# Side-chain changes in a minibinder against an mRNA interferase

The target is an mRNA interferase from an Actinomycetota bacterium.

Target sequence: MTRYGAARPARPDKVERGQIWIVDFEPVLGKEMNKERPALVLSYDILNSSGWRLATVIPFSTKRMEGNELRLEVRPPLGGLRETSFAVCDYLRTISQARLMSYLGRLPAGLISEIGERVRISLEI

Starting minibinder: MKTEKQKETRKELKEIAKLLKKSKDFDEFKKKFAKRFSSGGFKFKSEEQGIAAAILYGSEILEEE

Folding the sequences together gives this model.
Amino acid sequence: MTRYGAARPARPDKVERGQIWIVDFEPVLGKEMNKERPALVLSYDILNSSGWRLATVIPFSTKRMEGNELRLEVRPPLGGLRETSFAVCDYLRTISQARLMSYLGRLPAGLISEIGERVRISLEI
Amino acid sequence: MKTEKQKETRKELKEIAKLLKKSKDFDEFKKKFAKRFSSGGFKFKSEEQGIAAAILYGSEILEEE
Repeated sequence: MTRYGAARPARPDKVERGQIWIVDFEPVLGKEMNKERPALVLSYDILNSSGWRLATVIPFSTKRMEGNELRLEVRPPLGGLRETSFAVCDYLRTISQARLMSYLGRLPAGLISEIGERVRISLEI
Repeated sequence: MKTEKQKETRKELKEIAKLLKKSKDFDEFKKKFAKRFSSGGFKFKSEEQGIAAAILYGSEILEEE
């Protein structure tokens, strides 16, 4: 039995808050570096549609990181994720939309809100 | 309700958000912010964190006043 039973959803015409994409994060010098991972778009449509071609995202990791209360667990099939993943809420990044590789799905609004609160906590705002 | 740290962070975000509004494009903003960040005075752990926070929350914070 595969963990991935459904076909990928159609690629949306525009980037929107709540979407999860496979994102090509900037390579890290050293050994690897075509590391792609799921990330949640948190930026609002005023930025996403601005013509600046930017999005602000939160990456997911499959590592729980014991003791890190800011990592929110998200289980498949939520958001189109294919493995149990943890939102790394203290690792906010603004990136080019060109780095959004493959669309996975949309995260439920409640989880978007929980991630947003953890981001605020991590920034102390 | 807000802590002193939250007040400081919001003050910094207001400064960054104003800089963003005055910039012609993102490249100009990044150059200006990088110079101000390297001069010190900002509490964010990195340029990337400060930029992302200002983009995500700047308008909200500016409107609170």

Every structure and binding outcome here comes from prediction, not measurement.

## 1. T9V, S39K and I55V

In the starting binder, T9 grazes target L123, E124 and I125, S39 has no steady partner, and I55 rests on target L47 and T94. With these changes, the binder is expected to bind more tightly, and this mutant becomes the running best.

V9 settles against target I125, V55 keeps both partners, and binder F26 gains target T94. Replacing a hydroxyl with a methyl plausibly suits the nonpolar I125, though no single change can be credited.

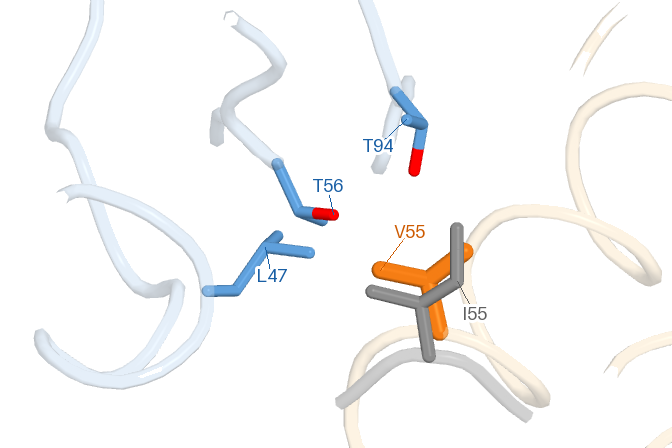
I55V beside target L47, T56 and T94, with the old side chain gray, the new one orange and target residues blue. Each close-up shows one of several predicted models, with close polar atoms joined by dashes; only those that persist from model to model count as bonds in the text.

## 2. K5Q, F26M and K45H

Binder K5 and K45 form salt bridges with target E124 and D90, respectively, while F26 lies against target W52, L54 and T94. The prediction: a much worse binder.

Q5 hydrogen-bonds to E124, H45 only brushes D90, and M26 loses T94. Giving up two charge pairs and a rigid aromatic ring probably contributes.

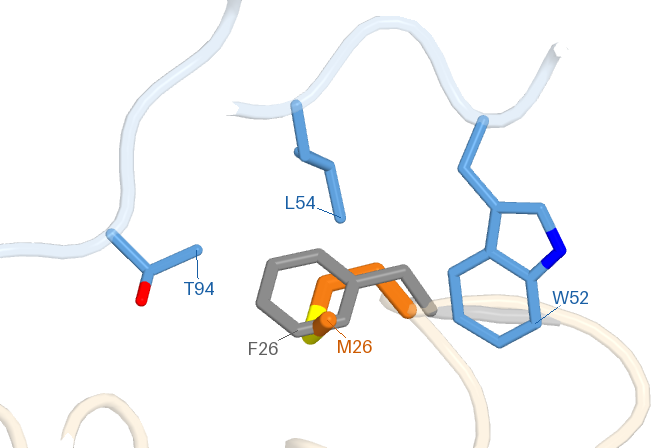
F26M beside target W52, L54 and T94.

## 3. Q49S and Y57A

On binder helix 3, Q49 hydrogen-bonds to the target's D90 backbone and touches its L123, while Y57 spans target V119, R120, L123 and I125. The computed verdict is greatly reduced binding.

No reliable bound arrangement emerges, perhaps because the shorter side chains leave this largely hydrophobic patch uncovered.

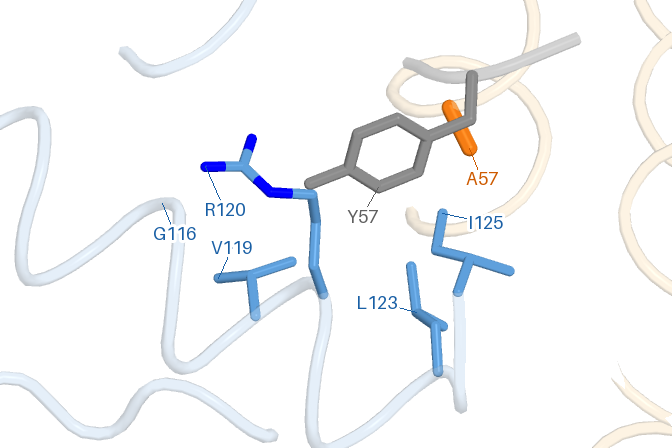
Y57A among target V119, R120, L123 and I125.

## 4. Q6Y, V9N and K24Y

Binder Q6 and V9 touch target I125, with Q6 also hydrogen-bonding to its backbone, and K24 skims target W52. This mutant is expected to bind less tightly than the running best.

Y6 keeps the contact without the hydrogen bond, N9 bonds to the target backbone at L123 and E124, and Y24 remains marginal. The new polar bonds may not repay the cost of shedding water and losing valine's packing.

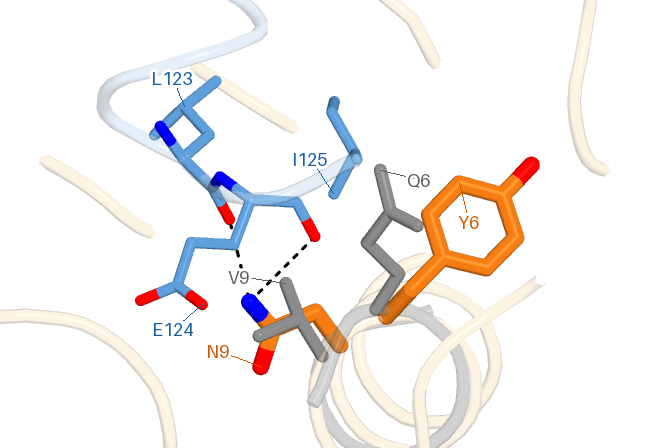
V9N and Q6Y near target L123, E124 and I125.

## 5. F42L and E48A

Binder loop residue F42 makes no lasting target contact, and E48 on helix 3 leans on target R93. The prediction: a better binder, and the new running best.

A48 still meets R93, L42 stays off the target, and binder F44 loses target L123. Position 48 apparently needs no negative charge, but the contacts do not explain the gain.

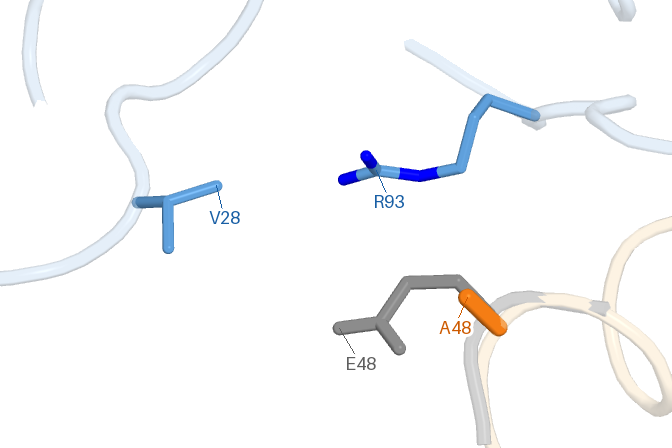
E48A beside target V28 and R93.

## 6. R10W, D25I and F26V

Binder R10 touches target I125 near the like-charged target R120, D25 grazes target W52, and F26 covers target W52, L54 and T94. The modelled verdict is sharply reduced binding.

The mutant cannot be placed with confidence. Valine may be too small to replace the ring, or tryptophan too bulky at position 10.

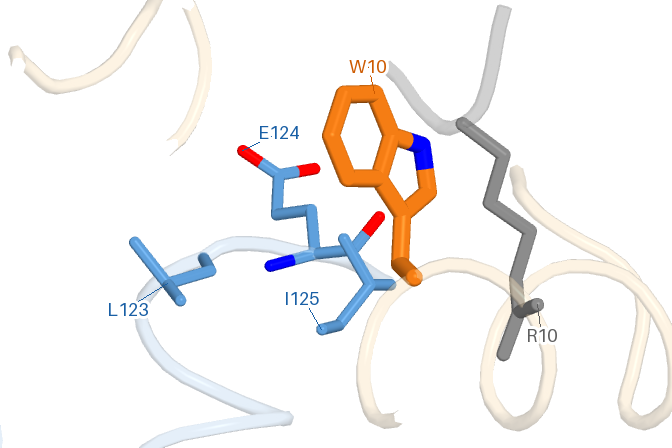
R10W, laid onto the earlier design's pose, near target L123, E124 and I125.

## 7. A52V, V55A and E60Q

Along binder helix 3, A52 sits against target L92 and R93, V55 meets target L47 and T94, and E60 forms a salt bridge with target R120. With these changes, the binder is expected to bind far less tightly.

Its position on the target becomes uncertain. Crowding at 52, a gap at 55 and the missing charge are all possible causes.

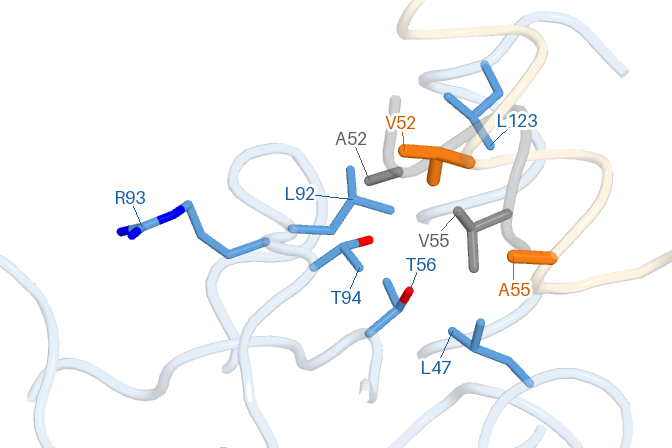
A52V and V55A among target L47, L92, R93 and T94.

## 8. V9T, Y57L and E60Q

Binder V9 contacts target I125, Y57 covers target V119, R120, L123 and I125, and E60 pairs with R120. The prediction: a much worse binder.

T9 retains I125, but L57 only skims the patch and Q60 hardly reaches target Y44 and R120. Loosening two neighboring holds on R120 probably matters.

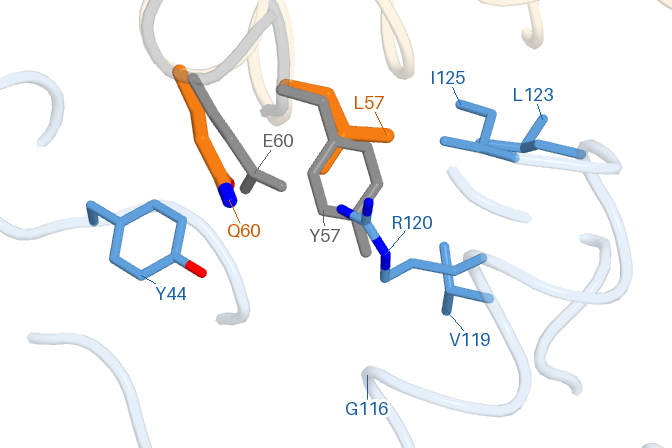
Y57L and E60Q near target Y44, V119, R120, L123 and I125.

## 9. V9T, S59T and L62I

Binder V9 rests on target I125, whereas S59 and L62 on helix 3 lack steady target partners. The computed verdict is reduced binding.

T9 still touches I125, and the other two remain unengaged. The contacts offer no clear explanation, although a hydroxyl may suit this nonpolar neighbor poorly.

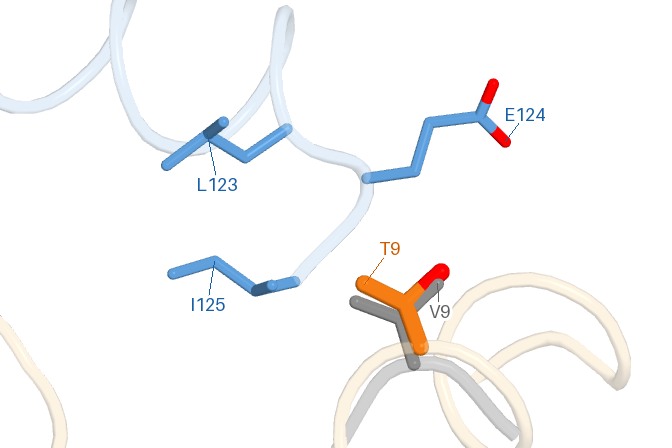
V9T beside target L123, E124 and I125.

## 10. Q6E, Y57L and E60Q

Binder Q6 lies against target E124 and I125, while Y57 and E60 hold the patch around target R120. This mutant is expected to bind less tightly.

E6 disengages, possibly repelled by E124, which also loses its salt bridge to binder K5. L57 keeps only I125. However, Q60 hydrogen-bonds to target Y44 and R120, and binder S23 and F29 reach target W52, which may explain why the loss is smaller than in mutant 8.

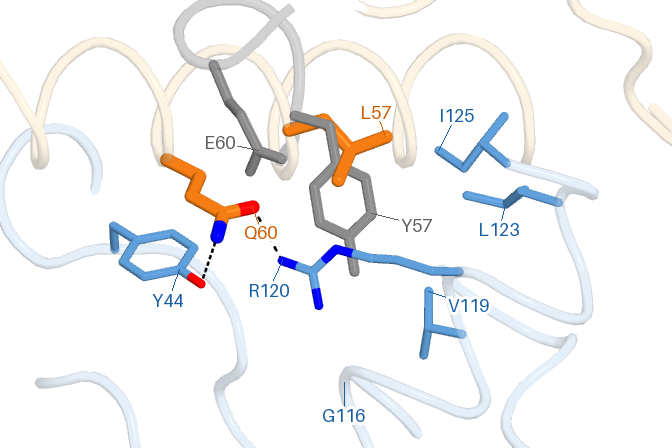
Y57L and E60Q among target Y44, V119, R120, L123 and I125.

## 11. K24A and A53Q

Binder loop residue K24 brushes target W52, and A53 on helix 3 sits against target L123. The prediction: a far worse binder.

Both positions keep their partners and some contacts appear elsewhere, but binder Q6, Q49 and Y57 lose target I125, L123 and V119, respectively. The longer glutamine may wedge apart a closely fitting surface.

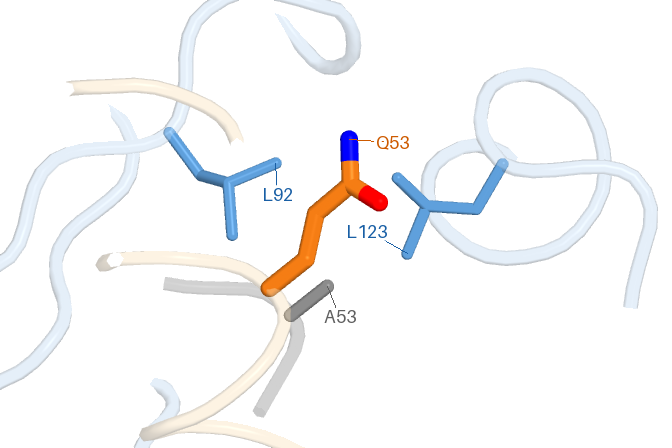
A53Q beside target L92 and L123.

## 12. R10H, L13A and L56M

On binder helix 1, R10 touches target I125 and L13 grazes it, while L56 on helix 3 nestles against target L42, Y44 and T56. The modelled verdict is greatly reduced binding.

No dependable complex is found. Alanine removes hydrophobic bulk, and flexible methionine may fit less snugly than branched leucine.

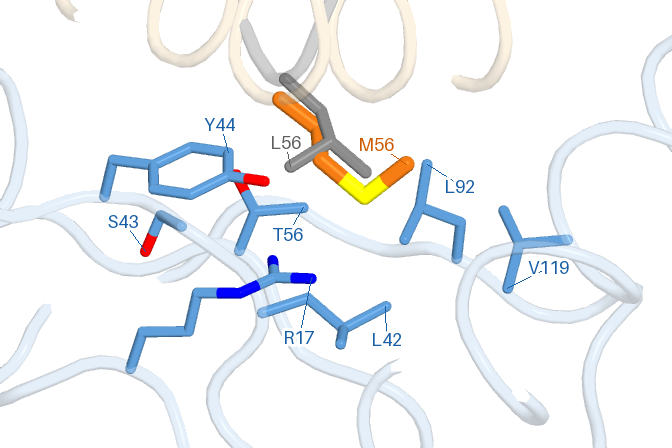
Binder L56M among target L42, Y44, T56 and L92.

## 13. Q6R, D25Y and I51H

Binder Q6 contacts target E124 and I125, while D25 and I51 lightly touch target W52 and T94, respectively. With these changes, the binder is expected to bind much less tightly.

It shifts on the target. Y25 finds target L47, but R6 and H51 have no steady partners, and binder K5 and V9 release E124 and I125. The new aromatic contact seems a poor trade for helix 1's grip.

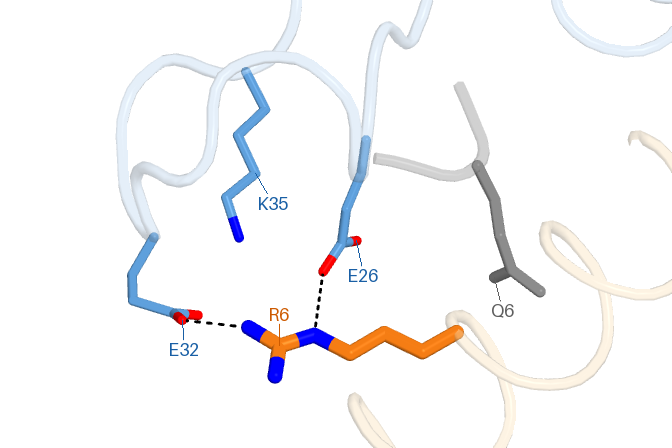
Q6R, with the old binder laid onto the new pose, near target E26, E32 and K35.

## 14. R10I and D25K

Binder R10 rests on target I125 close to target R120, and D25 skims target W52. The prediction: a much worse binder.

The binder moves, and neither new residue holds the target. Binder K5 and Q6 stop packing against target E124, and F26 leaves target T94. Any relief of charge repulsion is apparently outweighed by lost packing.

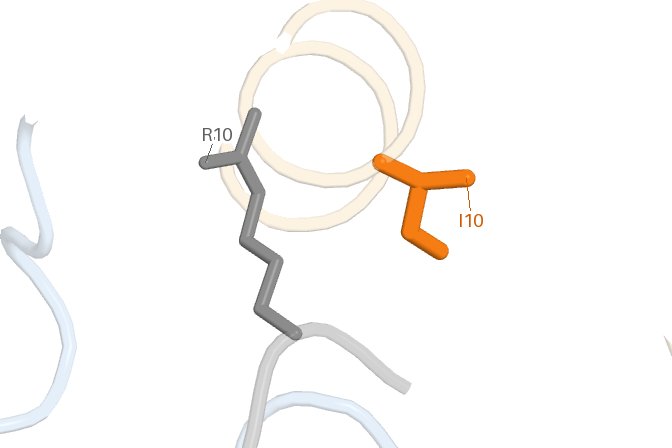
R10I, with the old binder laid onto the new pose and no target residue near enough to draw.

## 15. V9A, E12N and V55T

Binder V9 touches target I125, E12 has no steady partner, and V55 lies against target L47 and T94. The computed verdict is improved binding, making this mutant the running best.

T55 keeps valine's contacts and adds hydrogen bonds to target T56 and T94. A9 meets target E124 as binder K5 and Q6 leave it. Binder L13 and F44 engage target I125 and L123, and K45 forms a salt bridge with target D90. Threonine probably suits its site by offering valine's shape with a hydroxyl, though its effect is not isolated.

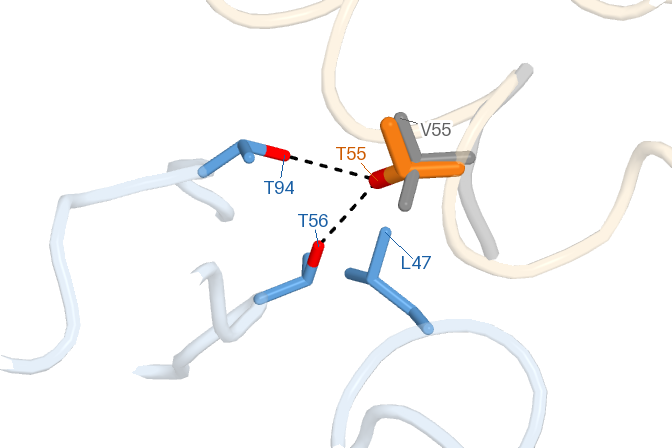
V55T beside target L47, T56 and T94.

## 16. D25S, K45G and Y57N

Binder D25 grazes target W52, K45 pairs with target D90, and Y57 spans target V119, R120, L123 and I125. This mutant is expected to bind far less tightly than the running best.

It has no trustworthy placement. Glycine cannot make the salt bridge, and asparagine is probably too short and polar to replace tyrosine.

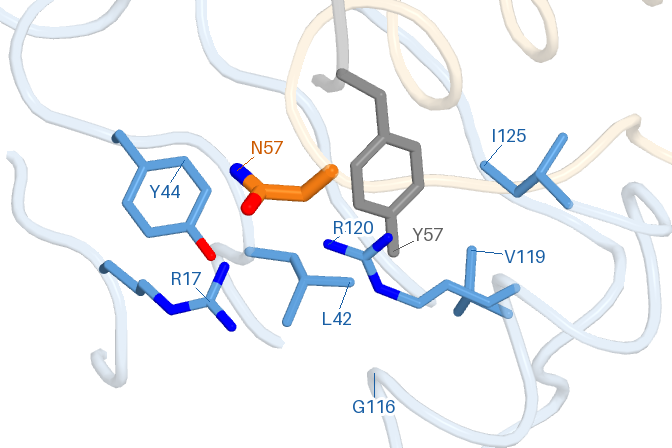
Y57N, laid onto the earlier design's pose, near target Y44, V119, R120 and I125.

## 17. R10W, K45Y and L56T

Binder R10 touches target I125, K45 pairs with target D90, and L56 rests on target L42 and Y44. The prediction: a much worse binder.

W10 retains I125, Y45 disengages, and the binder's T56 keeps only L42. Binder A9, A48 and T55 also lose packing with target E124, R93 and T94, respectively. The missing charge pair and smaller hydrophobic surface likely contribute.

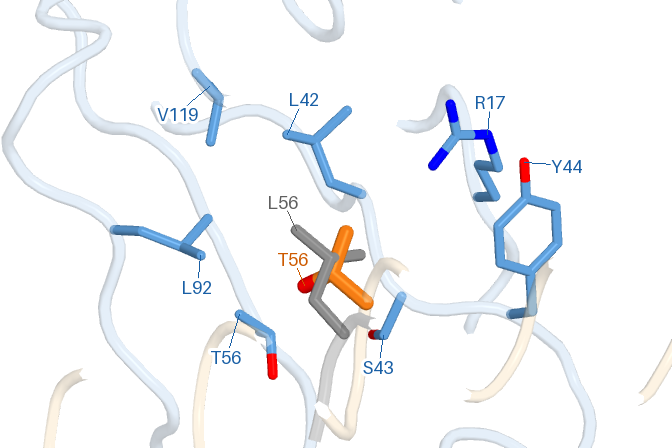
Binder L56T among target L42, Y44, T56 and L92.

## What the target wants from a binder

The best design overall is mutant 15, predicted to bind far better than the start. It carries T9A, E12N, S39K, F42L, E48A and I55T.

Final sequence: MKTEKQKEARKNLKEIAKLLKKSKDFDEFKKKFAKRFSKGGLKFKSEAQGIAAATLYGSEILEEE

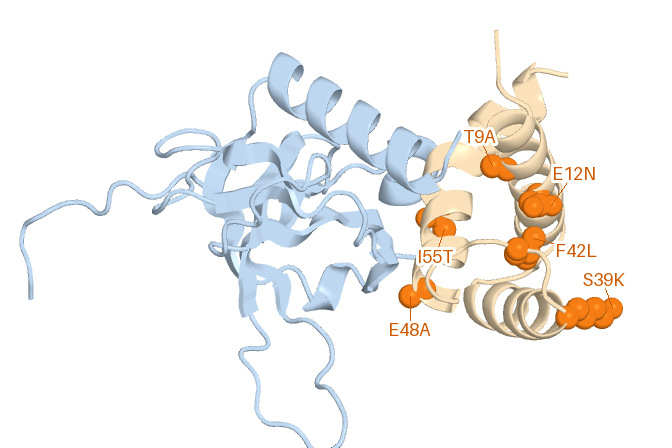
The final complex, with the target pale blue, the binder pale orange and side chains that differ from the start as orange spheres.

The predictions favor an interface centered on binder helix 3. They prefer small alanines at 52 and 53 against target L92, R93 and L123, and leucine at 56 against target L42 and Y44. Tyrosine at 57 covers target V119, R120, L123 and I125. At 55 they favor a compact branched residue, with threonine able to hydrogen-bond to target T56 and T94.

Around this core, the favored binder keeps aromatic F26 on target W52 and L54, positive K45 opposite target D90, and negative E60 opposite target R120. On helix 1, a small nonpolar residue at 9 joins R10 and L13 in holding the end of the target chain.

The predictions disfavor mutants that shrink the hydrophobic anchors, enlarge positions 52 or 53, replace K45 or E60, or substitute R10 despite its like-charged neighbor. Because every mutant combines changes, each preference remains an inference.